Learning a FeoC binding site through antibody replacements

The target is a transcriptional regulator, an HTH-type FeoC domain-containing protein: MLVTSIRDYVQLKGRAELQDIARHFRIPNSATAQMLDFWIKKGSIEQITIGDNQSACTPNQCKTCSGCNITQQIVYVWLNK

The starting antibody Fv is: VH: EVQLVESGGGLVQPGGSLRLSCAASEFTISNVIMSWVRQAPGKGLEWVSVIASSRYINYADSVKGRFTISRDSSKNTLYLQMNSLRAEDTAVYYCARNGISFDIDYWGQGTLVTVSS VL: DIQMTQPPSPLFASVGDRVTITCRASQSIEDNLAWYQQKPGKAPKLLIYKASNLQSGVPSRFSGSGSETEFTLTISSLQPDDFATYYCQQAFGKHWTFGQGTKVEIK

This is the structural model for those sequences.
Amino acid sequence: MLVTSIRDYVQLKGRAELQDIARHFRIPNSATAQMLDFWIKKGSIEQITIGDNQSACTPNQCKTCSGCNITQQIVYVWLNK
Amino acid sequence: EVQLVESGGGLVQPGGSLRLSCAASEFTISNVIMSWVRQAPGKGLEWVSVIASSRYINYADSVKGRFTISRDSSKNTLYLQMNSLRAEDTAVYYCARNGISFDIDYWGQGTLVTVSS
Amino acid sequence: DIQMTQPPSPLFASVGDRVTITCRASQSIEDNLAWYQQKPGKAPKLLIYKASNLQSGVPSRFSGSGSETEFTLTISSLQPDDFATYYCQQAFGKHWTFGQGTKVEIK
């Protein structure tokens, strides 16, 4: 199952960027983020925003936002140890 | 410019404890991934610990159970609490800021910890 | 843990030489490889991240290549400032490891 394979990949690395996950599984970023949202809601994965904390845009709010701060970056980390 | 300034190193006996501090400037320490990396005199680099959030903290096996990484957002400071110190913990300890690709884009100057009788 | 292997030190070279340093991972790390330069008494400095991306402020004579298990740092024309120790680092797994370092010394 692709949803569980994405979980297992994040678990293997301990953390992974959205772009790297999407490229590894050859799926669009938007579909990848939706599947990761499933595991975030389950409490297995946490989304961390890295960069300037003065930006009003976040990855969850910025899917259509053209004014995002380019120094903000998103990583997913595995929580169940 | 980004600066990381370590302090708290020194001479300590085996079994002792020491707390390292790393003061950060020009960025908010709680919004980034931070690490400790050490280098024994004349030896290579060894990753010690990482903190990415209150829920994501990892340690090298050699220090797990003895060392604790933490940060204080109000002081913009990273800490490494080192307990049950051993001679093999003797090293220069570097405070490090990780990029999203898990590379280390900024290093402090290091603080020397010597564990000796 | 993933073992990272670099050539034995020292590697002797002259100013103007093309210098290559290899790094081998004990298992695939995809492109999760960084290169650092360290001079005596100084903290390391990032040169290359994600195997092939040049860090801002690093001279263009430095380049990185490779993926999976085999990686190379190349200095196209060695300068006097480039005599230093070079470390590779994997950031693929939960525990990050460095190669043992390769010291580039004057011939």

The site spans helical residues Y9, L12, K13, D20, R23 and H24, strand residues R15, E17, E46, I48, I50, V75 and V77, and nearby loops. Binder residues are marked VH or VL; unmarked ones belong to the target. Numbering runs sequentially along each chain. None of these antibodies has been made or assayed, so every structure and outcome is computed. Each design is compared with the parent sequence, the best so far.

1. Q: Does VH F102Y improve predicted recognition of the target? A: No; recognition is essentially unaffected. This CDR-H3 ring still lies against R15 and V75, and its new hydroxyl permits a hydrogen bond to the E17 backbone. However, VH I100 and VL K50 lose their E17 contacts, perhaps cancelling the gain. The parent sequence stays.

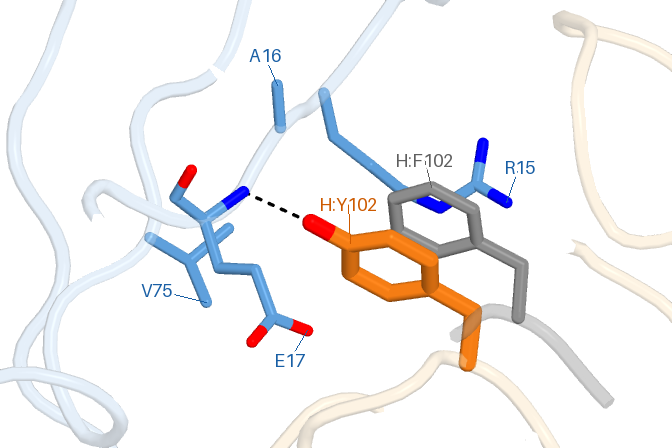
VH F102Y with R15, E17 and V75, showing the old side chain in gray, the new in orange and target residues in blue. These views use one predicted model apiece and draw its polar contacts as dashes; the text counts only contacts that most of the models share.

2. Q: Is the design with VH R55Y, VH I100L, VL N32V and VL F92L predicted to bind worse than the parent sequence? A: Yes, far worse. In the parent, VH R55 forms a salt bridge with E46, VH I100 meets E17, Q73 and V75, and VL F92 covers L12 and K13. The variant has no reliable modelled pose, so blame cannot be assigned.

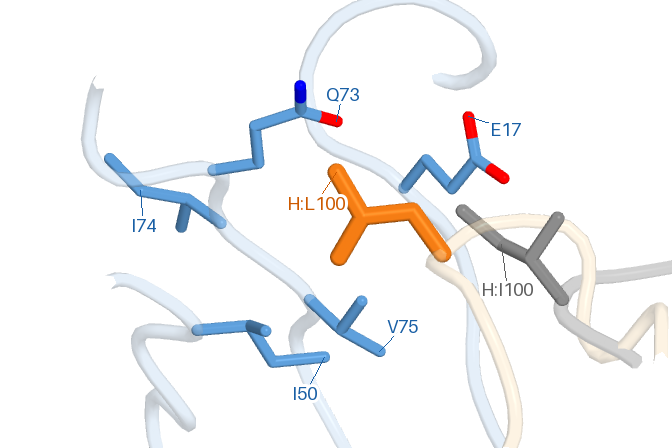
VH I100L with E17, I50, Q73 and V75.

3. Q: Does VH R55M favour or disfavour predicted binding? A: It disfavours binding. Methionine preserves this CDR-H2 position's contact with L79 but cannot pair with E46, and VL E30 also loses its hydrogen bond to H24. A greasy chain apparently cannot stand in for the positive charge.

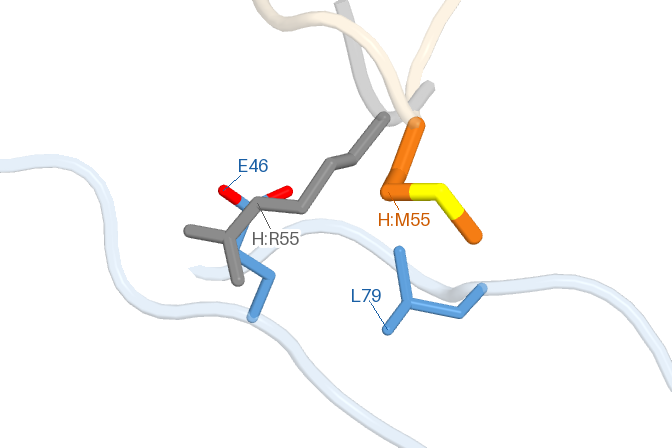
VH R55M with E46 and L79.

4. Q: Predicted verdict on VH N31K, VH D103E, VL K94R and VL W96H? A: Neutral, so none is kept. The first three positions begin with little or no target contact and gain nothing firm. The histidine gives up the contact of VL W96 with R15, and the pose shifts. The contacts do not explain why this costs nothing overall.

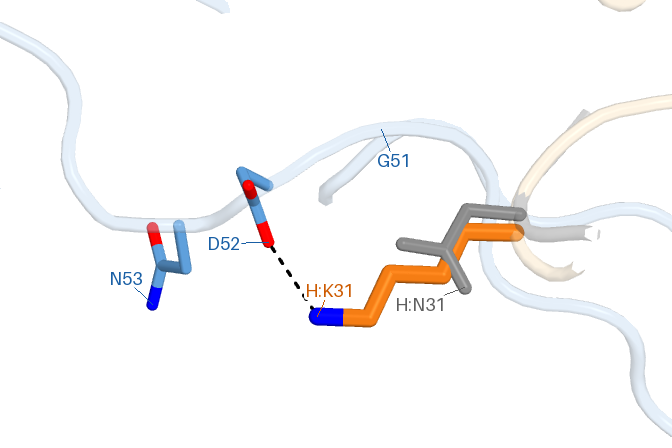
VH N31K with G51, D52 and N53.

5. Q: What is the predicted effect of VH Y56R, VH I57E, VH F102M and VL W96Q? A: Strongly unfavourable: binding suffers, and no credible pose emerges. Three aromatic rings that lie against R15 disappear together. Such rings suit arginine's flat, charged end, so stripping them away may matter, though no replacement is isolated.

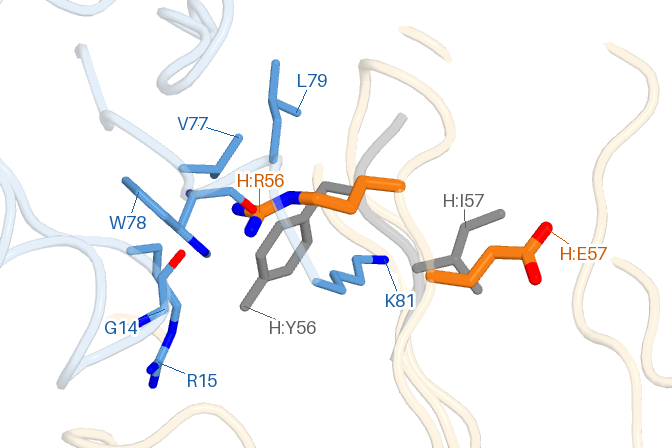
VH Y56R and VH I57E, laid onto the earlier pose, with G14, R15, V77 and L79.

6. Q: Is the design with VH R55Y, VL A91T and VL G93D a tighter or looser predicted binder? A: Looser. Tyrosine touches E46 and L79 but forms no salt bridge. In CDR-L3, threonine keeps its backbone hydrogen bond to R15, while aspartate loses the one glycine makes. The pose moves and VL E30 no longer pairs with K13; any of these losses could contribute.

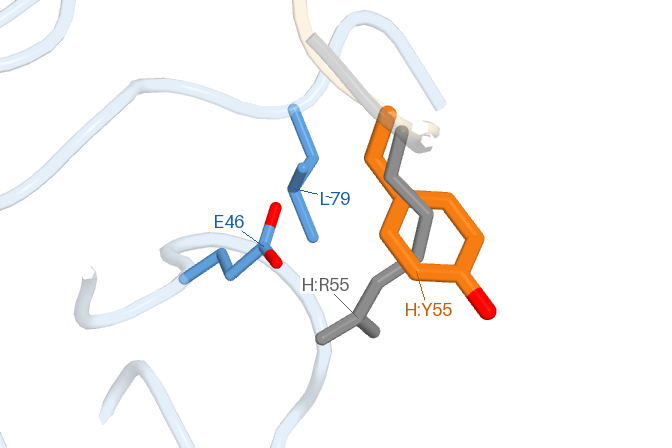
VH R55Y with E46 and L79.

7. Q: Does VH S53D improve predicted recognition? A: No, recognition worsens. This CDR-H2 serine hydrogen-bonds to E46 and rests against I48. Aspartate loses both contacts and puts a negative charge beside E46, making repulsion a likely cause. Together with design 3, this suggests that E46 wants donors and positive charge nearby.

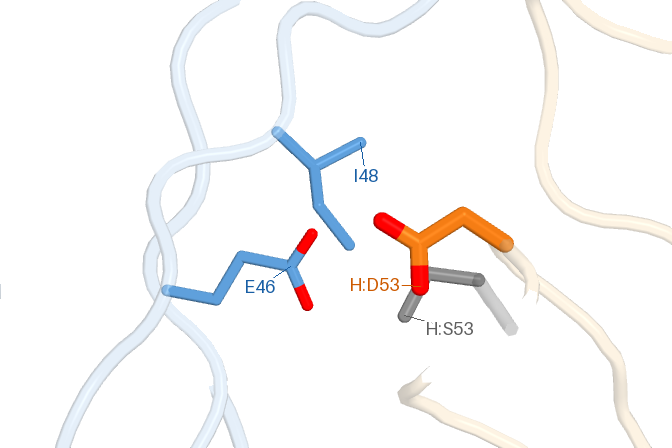
VH S53D with E46 and I48.

8. Q: Is the design with VH Y56M, VH I100Q and VL K50T expected to bind worse than the parent sequence? A: No, they are comparable, and the parent stays. Methionine retains only V77 and glutamine only Q73. Threonine drops the CDR-L2 salt bridges to E17 and D20, but also removes a positive charge near R23. That relief, with a new hydrogen bond from VH N58 to N80 in a shifted pose, may offset the losses.

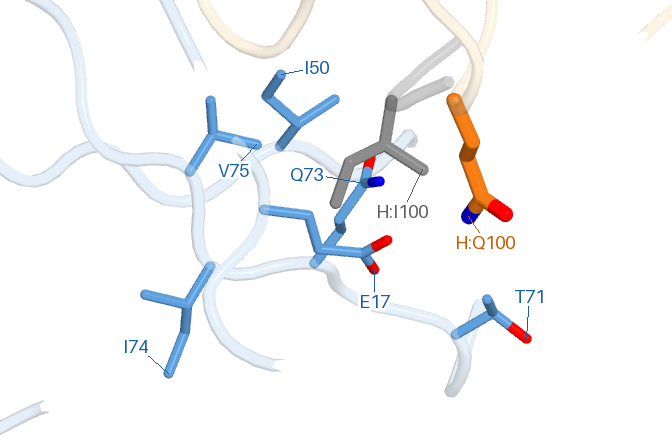
VH I100Q with E17, Q73 and V75.

9. Q: Does VH T28Y favour or disfavour predicted binding? A: It does neither and is not kept. The CDR-H1 threonine has no steady partner, whereas tyrosine reaches Q54, C57, T58 and P59. Bonds to R15 rearrange, and VL E30 loses its salt bridge with K13. A wider footprint need not mean a better design.

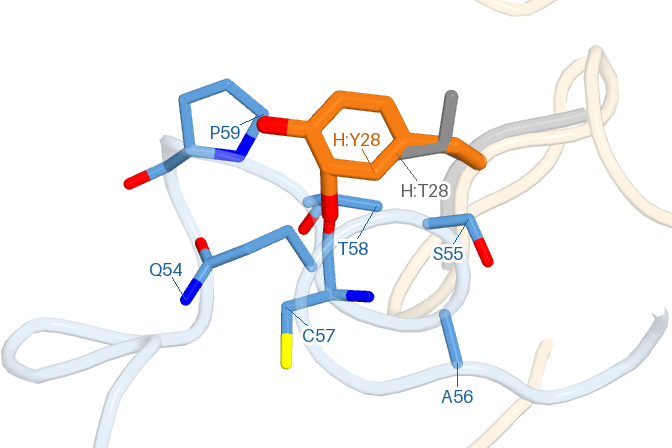
VH T28Y with Q54, C57, T58 and P59, the old binder laid onto the new pose.

10. Q: Predicted verdict on VH I57L? A: Beneficial, and this becomes the parent sequence. Neither side chain makes steady target contact, so the effect is probably indirect, perhaps through the shape of CDR-H2. Neighbouring VH Y56 gains a hydrogen bond to R15, VH F102 reaches A16, and VL K94 takes over from VL A91 in bonding R15 through its backbone. Design 9 shows those same changes without benefit, so they are an incomplete explanation.

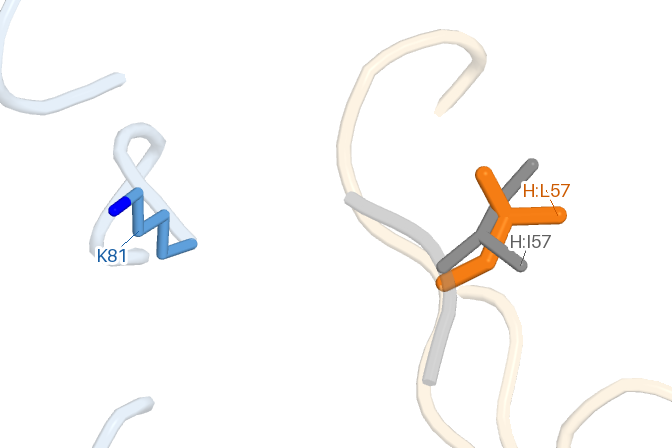
VH I57L with K81.

11. Q: What is the predicted effect of VL W96H alone? A: Unfavourable: binding suffers. The smaller CDR-L3 ring no longer reaches R15, and VH Y56 loses its hold on R15 too. Tryptophan's broad face seems useful here, although design 4 tolerates the same replacement in different company.

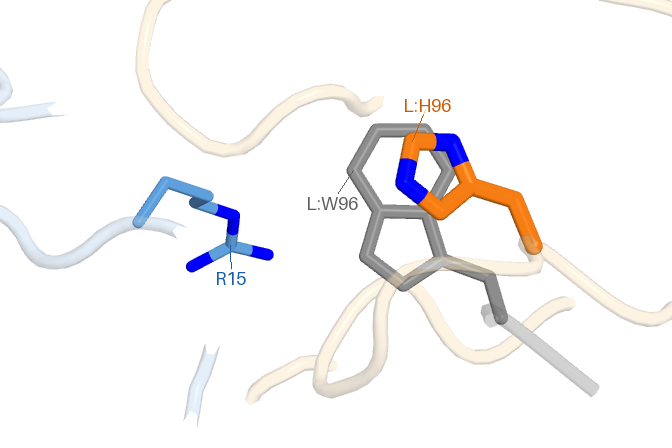
VL W96H with R15.

12. Q: Is the design with VH N31K, VL N32D, VL A91L and VL F92L a tighter or looser predicted binder? A: Tighter, and all four carry forward. In CDR-L1, a marginal asparagine becomes an aspartate bridging K13 and R15, a plausible gain beside two positive charges. VL L91 adds a backbone bond to R15, and VL L92 keeps contact with K13. VH K31 retains the backbone bond to G51 but loses the hydrogen bond to D52. The pose also shifts, and no single replacement can claim the credit.

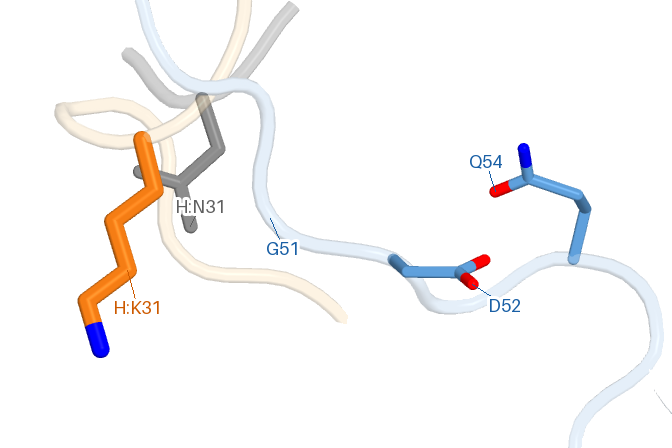
VH N31K with G51, D52 and Q54.

13. Q: Do VH I100Y, VL D32Q, VL L92V and VL K94Q improve predicted recognition? A: No, recognition worsens greatly. Tyrosine loses the isoleucine's hydrophobic contacts with I50, I74 and V75. VL Q32 still touches K13 and hydrogen-bonds to R15, but both salt bridges vanish. The shorter VL V92 only grazes K13, and position 94 stays marginal. Poorer packing and lost charge pairing may both contribute.

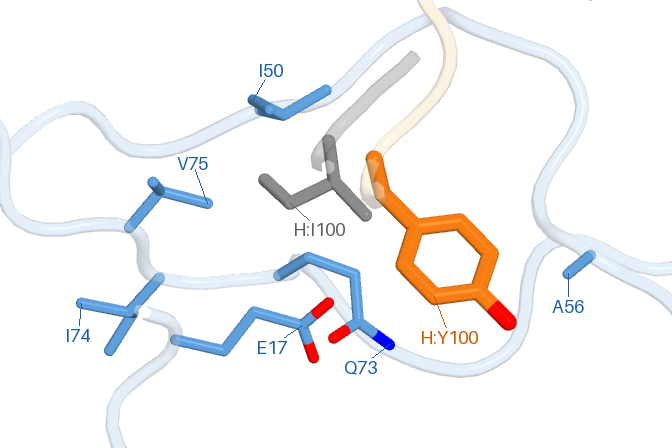
VH I100Y with E17, I50, I74 and V75.

14. Q: Is the design with VH F27L, VH S101T, VH F102L and VL D31N predicted to bind worse than the parent sequence? A: Yes, worse. VH L102 keeps R15 but misses V75 and V77, while VH I100 slips from I50 and I74. VH T101 preserves a backbone bond to R15, and the other two positions lose only faint contacts. Thinner CDR-H3 packing is one plausible cause.

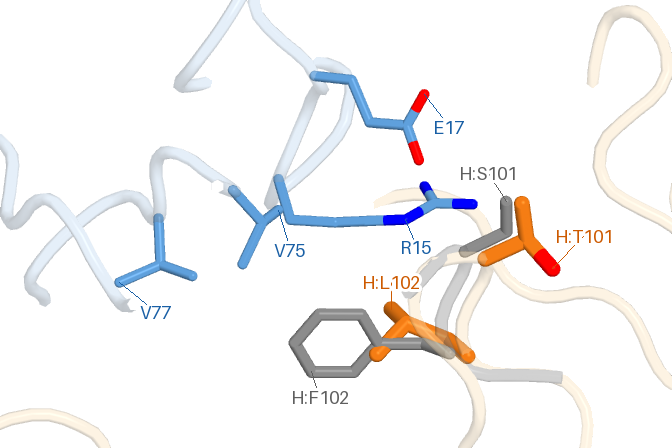
VH F102L and VH S101T with R15, E17, V75 and V77.

15. Q: Do VH Y56S, VL L92F and VL K94Q favour or disfavour predicted binding? A: They favour binding, giving a new parent sequence. In a shifted pose, serine keeps V77 but releases L79, and the restored phenylalanine covers L12 as well as K13. VL Q94 replaces a barely engaged lysine, bonding to the Q11 backbone, touching G14 and making a backbone bond to R15. That glutamine makes no firm contact in design 13, so its fit seems to depend on its surroundings.

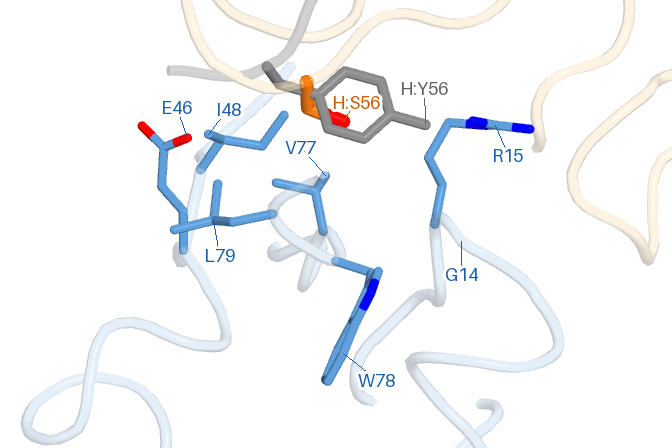
VH Y56S with G14, R15, V77 and L79.

16. Q: Predicted verdict on VH L57H, VH S101D, VL S56F and VL F92E? A: Severely detrimental. VH H57 keeps the parent's backbone bond to N80, and VL F56 reaches P59. VH D101 pairs with K63 but sits near negative E17. VL E92 trades packing against L12 and K13 for a salt bridge to K13, while VL E30 loses Y9 and H24. Repulsion and lost helix contacts may outweigh the new charge pairs.

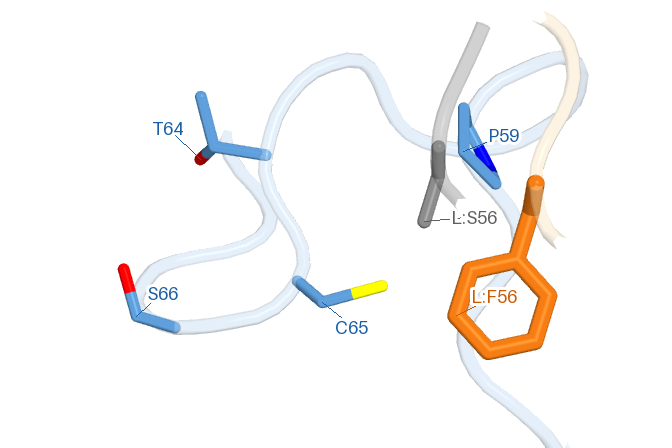
VL S56F with P59, T64, C65 and S66.

17. Q: What is the predicted effect of VH S56R, VL Q94R and VL W96H? A: Strongly unfavourable: binding suffers. VH R56 gains a salt bridge to E46, but VH S53 loses its bond there. VL R94 forfeits the bonds to Q11 and R15, and VL H96 scarcely reaches R15. Adding positive charge while loosening the grip on R15 appears a poor trade.

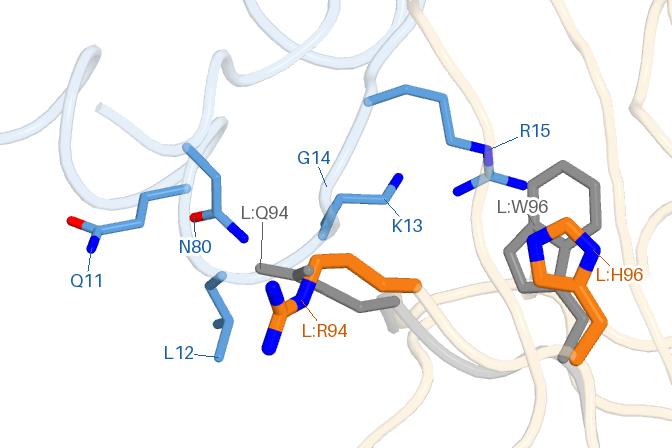
VL Q94R and VL W96H with Q11, G14 and R15.

18. Q: Is the design with VH E26K, VH R55Y and VL G93K a tighter or looser predicted binder? A: Much looser. VH K26 loses faint contacts with D52 and Q54. VH Y55 exchanges the E46 salt bridge and L79 contact for a backbone bond to N80. VL K93 touches L12 but loses glycine's backbone bond to R15. The losses at E46 and R15 echo design 6.

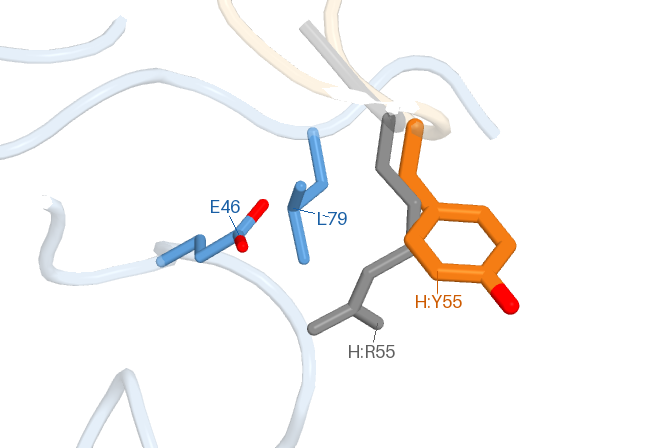
VH R55Y with E46 and L79.

Design 15 is the best overall, with a confidently modelled interface and far better predicted binding than the start. It carries VH N31K, Y56S and I57L, and VL N32D, A91L and K94Q: VH: EVQLVESGGGLVQPGGSLRLSCAASEFTISKVIMSWVRQAPGKGLEWVSVIASSRSLNYADSVKGRFTISRDSSKNTLYLQMNSLRAEDTAVYYCARNGISFDIDYWGQGTLVTVSS VL: DIQMTQPPSPLFASVGDRVTITCRASQSIEDDLAWYQQKPGKAPKLLIYKASNLQSGVPSRFSGSGSETEFTLTISSLQPDDFATYYCQQLFGQHWTFGQGTKVEIK

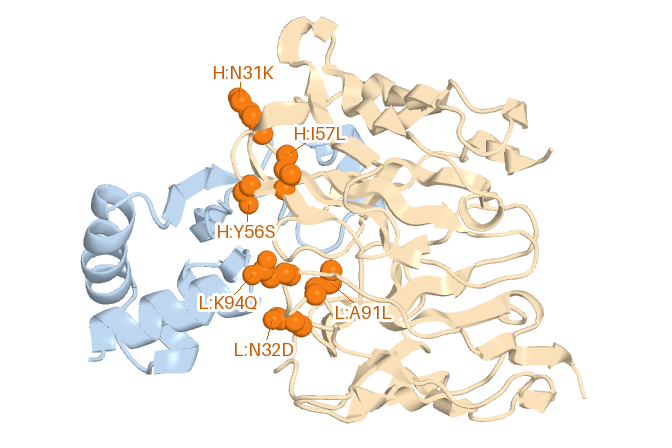
The final complex, with the target pale blue, the binder pale orange and side chains that differ from the start as orange spheres.

What does this target want? The predictions favour aromatic rings against R15 from VH F102 and VL W96, with backbone bonds from VL G93 and VL Q94. At E46, they favour a small donor at VH 53 and arginine at VH 55. Hydrophobic contact comes from VH I33 and VH I100 at I50, and VL F92 at L12 and K13. VL D32 complements K13, while VL E30, never itself replaced, holds Y9 and H24. VH 56 needs no ring, and leucine is preferred to isoleucine at VH 57.

The predictions argue against acid at VH 53 and against removing the charge at VH 55. On weaker evidence from combined replacements, they also discourage acid at VH 101 or VL 92, arginine at VH 56, tyrosine at VH 100, a non-aromatic residue at VH 102 and a charged side chain at VL 93.